Mutating a minibinder against a Pedobacter antarcticus peptidase domain protein

Target: MLYKDRITIPNKLLFEQVLGYIKQGKYVTIPVKGTSMLPFLKDGNRVSLKSFHVSELTKGIIVLANVKGEMILHRVVKYDSTKIYLAGDGNVAAHEVVNYDDVVAIAHTVYRGETEVKLNQRKWRYLGQIWYLIRPVRRVARKLF

Starting binder: MEARRVEEVFEFGGQRYLVIVTQDPDNPDDFTLEVFRIRRDGPNELLFEIGIETPDSPEAVLENFRRAFNRVPAAEQ

Computed backbone of the complex, before any changes:
Amino acid sequence: MLYKDRITIPNKLLFEQVLGYIKQGKYVTIPVKGTSMLPFLKDGNRVSLKSFHVSELTKGIIVLANVKGEMILHRVVKYDSTKIYLAGDGNVAAHEVVNYDDVVAIAHTVYRGETEVKLNQRKWRYLGQIWYLIRPVRRVARKLF
Amino acid sequence: MEARRVEEVFEFGGQRYLVIVTQDPDNPDDFTLEVFRIRRDGPNELLFEIGIETPDSPEAVLENFRRAFNRVPAAEQ
Repeated sequence: MLYKDRITIPNKLLFEQVLGYIKQGKYVTIPVKGTSMLPFLKDGNRVSLKSFHVSELTKGIIVLANVKGEMILHRVVKYDSTKIYLAGDGNVAAHEVVNYDDVVAIAHTVYRGETEVKLNQRKWRYLGQIWYLIRPVRRVARKLF
Repeated sequence: MEARRVEEVFEFGGQRYLVIVTQDPDNPDDFTLEVFRIRRDGPNELLFEIGIETPDSPEAVLENFRRAFNRVPAAEQ
């Protein structure tokens, strides 16, 4: 999970800065940490975050969300009228359920050095969903290697 | 446009932090905010870095951080 560490003064300031600028409608770029979004986001990538209208919260987008007091960068895999279901691309079993109010921002663009990828393009959203749908197969494969 | 850079040192709980805000000279609405822990016997340690796209000045970005910093220590005390 991105930024899932002990609560410290630096981490609190980091998230307050991100949240504050997002609420103003600004774009904020953060580094990707960890492996929970492999293969689509890799440690060392940078991701641009933006504010959103609720109609943009659809399957296959990547969001920054508050899950039990931690900021997590995961993909929307399902939603209904009251809840949004998140999963890290690199996880084969875990997922999170949040309220709509827990979603802080949409990830718009990933920067991989000089390369930009627009994460909300249909192909990336569909590939992310396909990757999620094959989790049972991925789970078996992980056990074998 | 010349790159602009402002910085300020903050102290909390006996620990000093260096905050640097840098404006991208090629994209003047793009800023990098870096927060370092100042160490007595070594190079400063980068704690976090964020990019911010805003039409504000580097001084305004730093002031926004200063306000947040002043709130957090007071809330923790």

The target is a peptidase S24/S26A/S26B/S26C domain-containing protein, possibly one domain of it. Its site combines a helical face, including I9, P10, L13, L14, Q17 and Y21, with a strand carrying Y27 and T29. The 77-residue binder pairs its fourth strand with that strand and lays its helix against the helical face.

All structures and binding changes here are computational predictions, not observations. Each design is made from, and compared with, the best one so far, called the reference. Mutations are always in the binder.

Q: On the fourth strand, I52 contacts target Y21, and E53 pairs backbones with target Y27. What would you expect from I52F with E53L?

A: Expect weaker binding. F52 still meets Y21, but L53 loses the backbone hydrogen bond, and the following loop loses its bonds to target K26. This end of the pairing probably loosens.

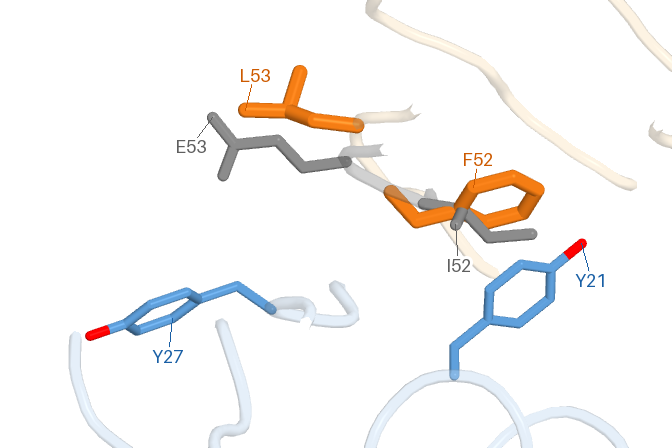
I52F and E53L beside target Y21 and Y27, with old side chains gray, new ones orange and target residues blue. Throughout, dashed lines are the polar contacts of just the one model drawn; the text counts only contacts that most of the models share.

Q: M1 has no lasting target contact, while F12, on the first strand, rests against target I9. Is it true that M1Q with F12H leaves binding unaffected?

A: No, predicted binding rises, and this becomes the reference. H12 still touches I9, and binder I50 gains target V28. The contacts do not reveal which mutation helps.

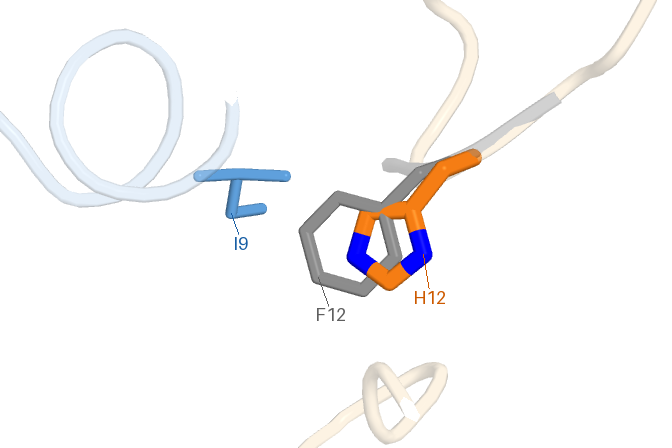
F12H beside target I9.

Q: Strand residue E49 forms a salt bridge with target R46, and helix residue F69 contacts target L13. Does E49A with F69Y bring stronger binding?

A: No, predicted binding weakens. Y69 keeps L13, but A49 only grazes the target, and binder F48 loses L13. The missing salt bridge is a plausible cause.

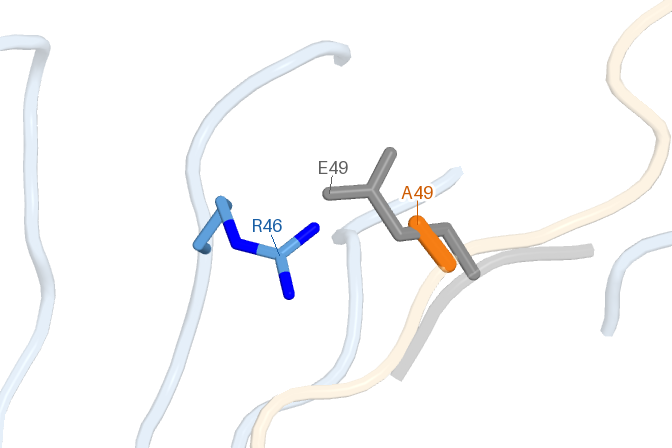
E49A beside target R46.

Q: F48, on the fourth strand, covers target P10, L13 and L14, and F69 shares L13. Does F48W with F69N reduce affinity?

A: Yes, predicted affinity falls sharply. W48 keeps L14 but trades P10 and L13 for target N11, P31 and K33, hydrogen bonding to N11. Polar N69 remains against L13, so that leucine probably loses much of its nonpolar cover.

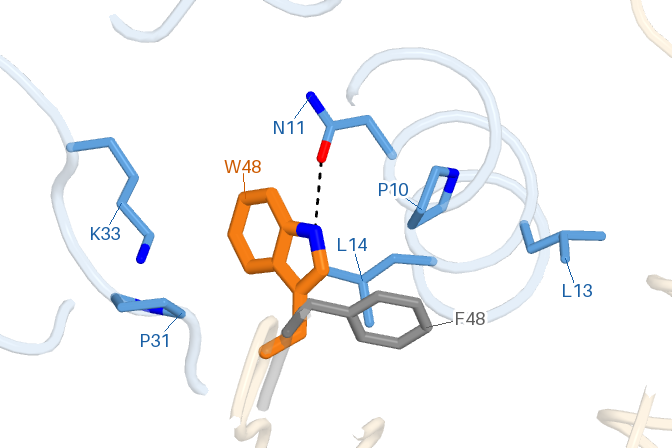
F48W among target P10, N11, L13, L14, P31 and K33.

Q: E49 pairs with target R46, and its neighbor I50 touches target Q17 and V28. What would you expect from E49R with I50P?

A: Expect much weaker binding. The binder shifts, losing contacts with target P10. R49 has a backbone hydrogen bond to R46 in place of the salt bridge, and P50 makes little contact. Like charges may repel, and proline, lacking a backbone NH, probably distorts the strand.

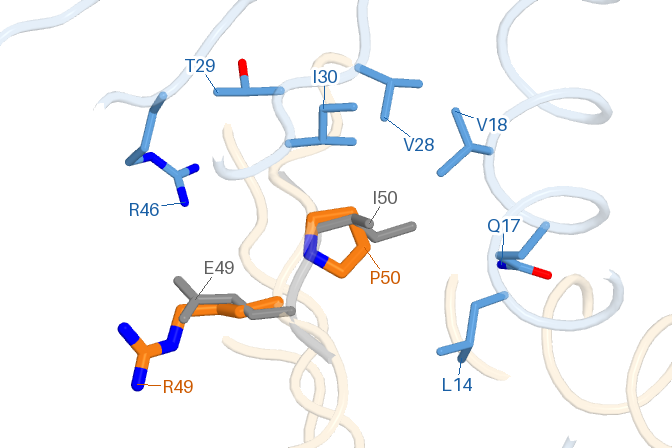
E49R and I50P near target Q17, V18, V28, T29, I30 and R46.

Q: E53 bonds to the backbone of target Y27, and helix residue V72 touches target I9 and L13. Is it true that E53V with V72I leaves binding unaffected?

A: Yes, predicted binding is essentially unaffected, and the reference stays. Both positions keep their partners, and V53 also leans on Y27. Valine suits strands, and a backbone bond needs no glutamate, which may explain the tolerance.

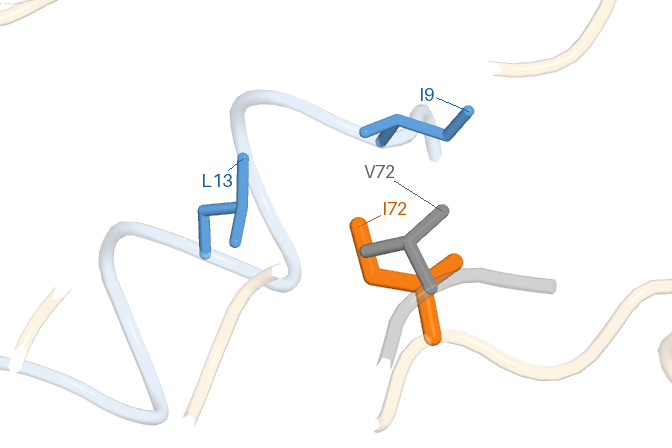
V72I beside target I9 and L13.

Q: F48 spans target P10, L13 and L14, while F69 meets L13. Does F48L with F69L bring stronger binding?

A: No, predicted binding weakens greatly. Both leucines reach L13 and L48 keeps L14, but it loses P10. Nonpolar character alone seems insufficient, and one or both positions probably need a ring's broad surface.

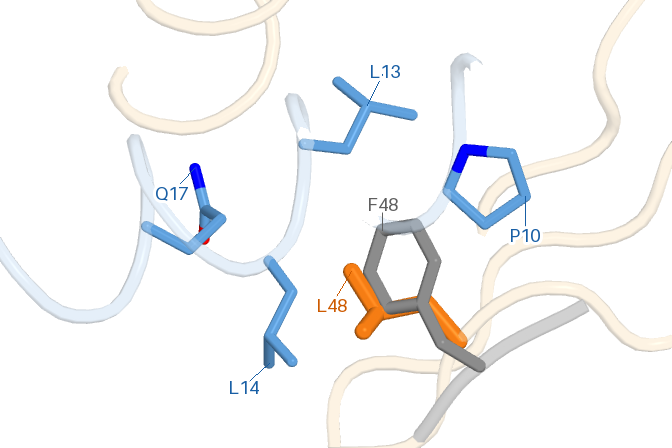
F48L near target P10, L13, L14 and Q17.

Q: D30, on the third strand, has no stable target contact, and helix residue A68 touches target E16. Does D30N with A68T reduce affinity?

A: No, it raises predicted affinity, and both mutations join the reference. T68 hydrogen bonds to target Q17, while binder V72 trades target I9 for K12 and E16. The new bond is a likely contributor, although N30, still out of contact, could help by removing a charge.

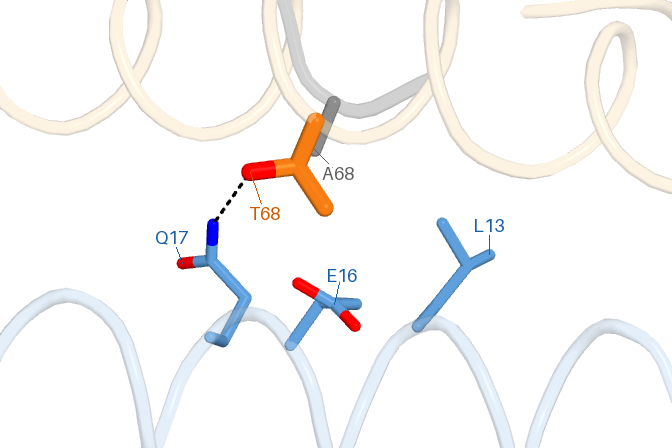
A68T near target L13, E16 and Q17.

Q: R37, on the third strand, has no regular target partner, and V72 now touches target K12, L13 and E16. What would you expect from R37F with V72I?

A: Expect weaker binding. F37 gains no partner, I72 keeps only L13, and binder R71 loses its salt bridge to target E16. The helix may sit less well, though either mutation could be responsible.

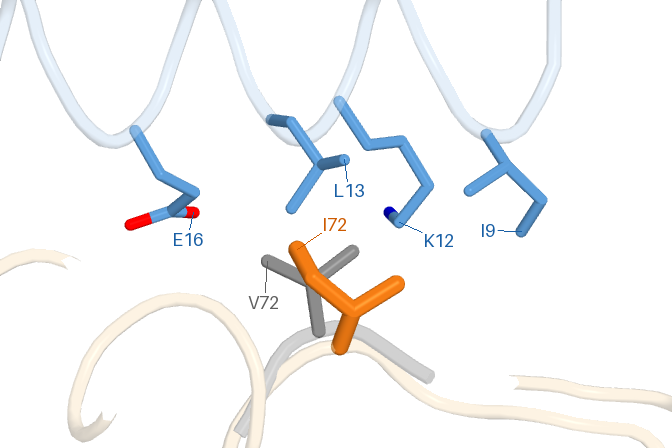
V72I among target I9, K12, L13 and E16.

Q: L33, on the third strand, grazes target Q17, and loop residue D56 forms a salt bridge with target K26. Is it true that L33Y with D56L leaves binding unaffected?

A: No, predicted binding drops. Y33 hydrogen bonds to Q17 and touches target Y21, but L56 lets go of K26. Binder E53, T54 and R71 also lose their bonds to the target, and these losses apparently outweigh the gains.

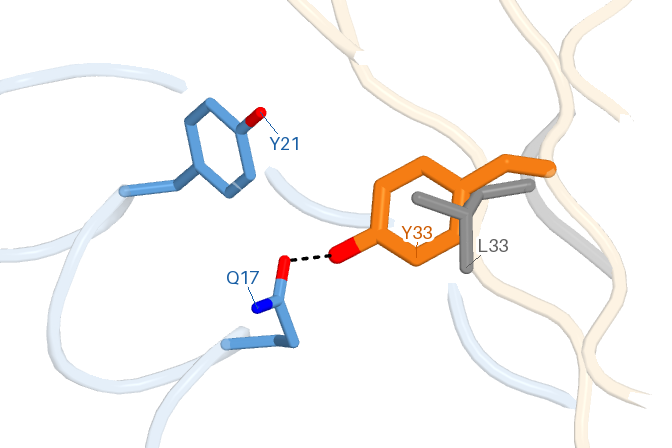
L33Y beside target Q17 and Y21.

Q: E45 and L46 lie on the fourth strand without persistent target contacts. Does E45D with L46R bring stronger binding?

A: No, predicted binding weakens. Neither new residue engages the target, and binder E76 loses its salt bridge to target K12. The local contacts offer no explanation.

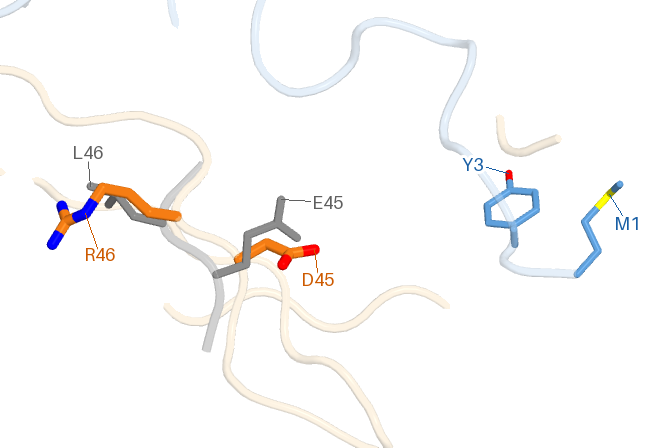
E45D and L46R near target M1 and Y3.

Q: In the helix, F65 lies against target L13 and Q17, and E76 pairs with target K12. Does F65K with E76Q reduce affinity?

A: Yes, predicted affinity falls steeply. Neither new residue holds a contact, the binder shifts, and its F48 loses target P10 and L13. A charge probably suits the largely nonpolar setting of position 65 poorly, and the lost salt bridge may add to the cost.

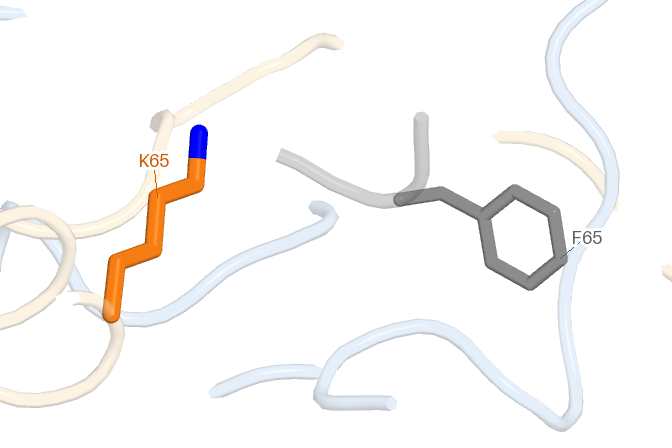
F65K, with the old binder laid onto the new pose and no target residue close enough to draw.

Q: I52 touches target Y21, and F65 covers target L13 and Q17. What would you expect from I52A with F65N?

A: Expect far weaker binding. The binder adopts a different pose, with A52 out of contact and N65 hydrogen bonded to Y21. That bond seems a poor substitute for two large nonpolar side chains.

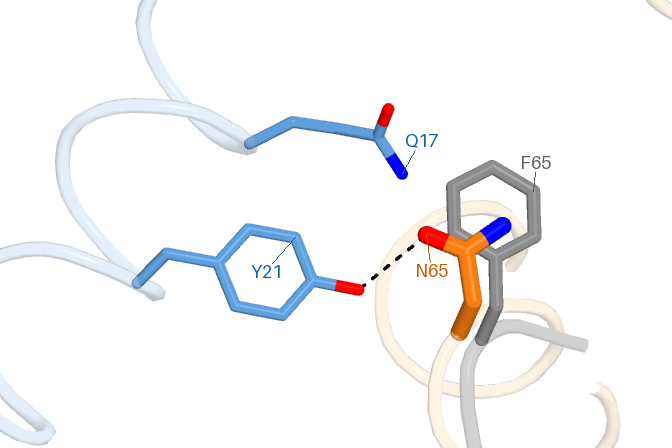
F65N near target Q17 and Y21, with the old binder laid onto the new pose.

Q: G51 pairs backbones with target T29, and V72 meets target K12, L13 and E16. Is it true that G51S with V72I leaves binding unaffected?

A: No, predicted binding drops. S51 keeps the backbone bond, but I72 loses E16, and binder E49 loses its salt bridge to target R46. Serine may disturb the nearby strand, although V72I has only appeared harmless before T68 is introduced.

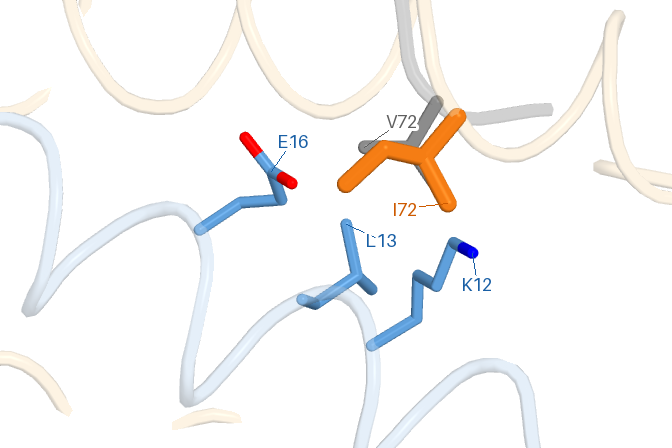
V72I beside target K12, L13 and E16.

Q: L33 lightly brushes target Q17, and F48 covers target P10, L13 and L14. Does L33Q with F48Y bring stronger binding?

A: No, predicted binding roughly matches the reference, which stays. Q33 hydrogen bonds to Q17, and Y48 keeps all its partners, probably because tyrosine preserves phenylalanine's ring shape.

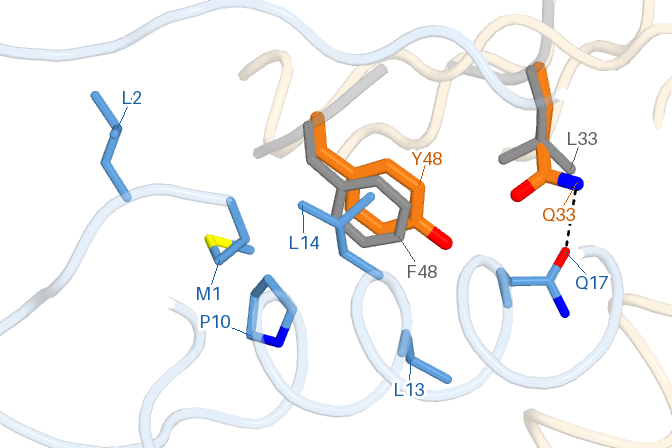
L33Q and F48Y near target P10, L13, L14 and Q17.

Q: L33 just reaches target Q17, and E53 pairs backbones with target Y27. Does L33R with E53R reduce affinity?

A: Yes, predicted affinity falls greatly. The binder cannot be placed reliably, so its contacts are unknown. Repulsion near target K26 or disturbed binder packing is possible, but speculative.

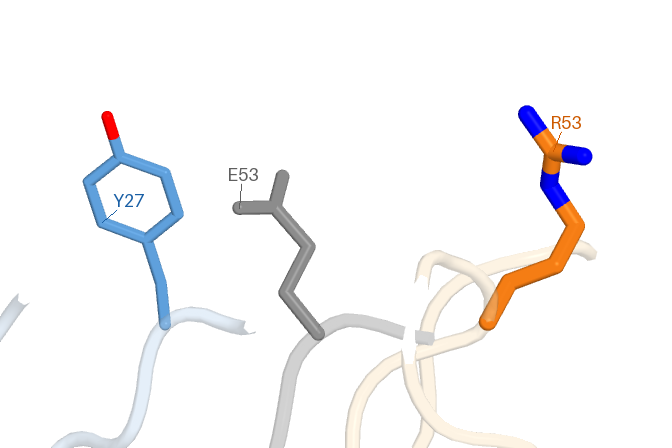
E53R near target Y27, with the variant laid onto the earlier design's pose.

Q: E45 has no lasting target contact, and helix residue N64 rests on target Y21. What would you expect from E45R with N64D?

A: Expect weaker binding. R45 stays out of contact, while D64 keeps Y21 and adds a hydrogen bond to it. The contacts do not explain the decline.

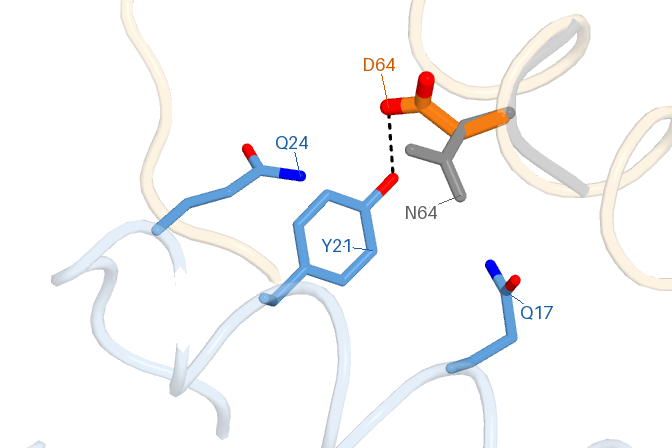
N64D near target Q17, Y21 and Q24.

The best design carries M1Q, F12H, D30N and A68T. Its interface is confidently modelled, and it is predicted to bind better than the starting binder.

Final binder: QEARRVEEVFEHGGQRYLVIVTQDPDNPDNFTLEVFRIRRDGPNELLFEIGIETPDSPEAVLENFRRTFNRVPAAEQ

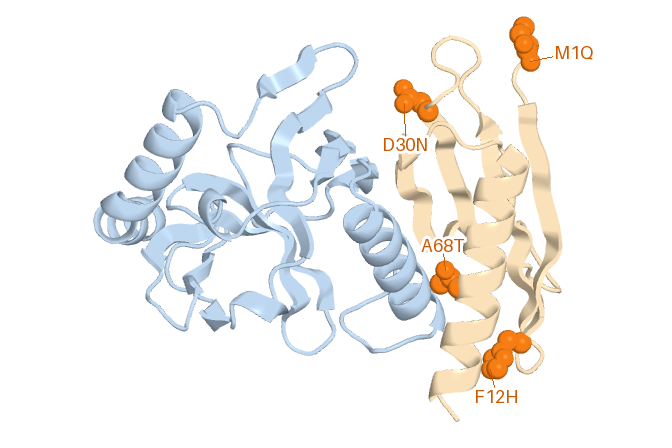
The final complex, with the target pale blue, the binder pale orange and side chains that differ from the start as orange spheres.

The predictions favor nonpolar cover over the target's helical face: phenylalanine or tyrosine at binder position 48, phenylalanines at 65 and 69, isoleucines at 50 and 52, and valine at 72. They also favor an intact strand pairing binder G51 and position 53, glutamate or valine, with target T29 and Y27. Around these, the favored binder bonds T68 to target Q17 and pairs E49, D56, R71 and E76 with target R46, K26, E16 and K12, respectively.

Because the mutations come in pairs, preferences at single positions remain inferences. Still, the predictions argue against shrinking the aromatic residues or replacing them with small polar or charged ones, putting proline in the pairing strand, and giving up salt bridges. An extra hydrogen bond does not by itself promise better predicted binding.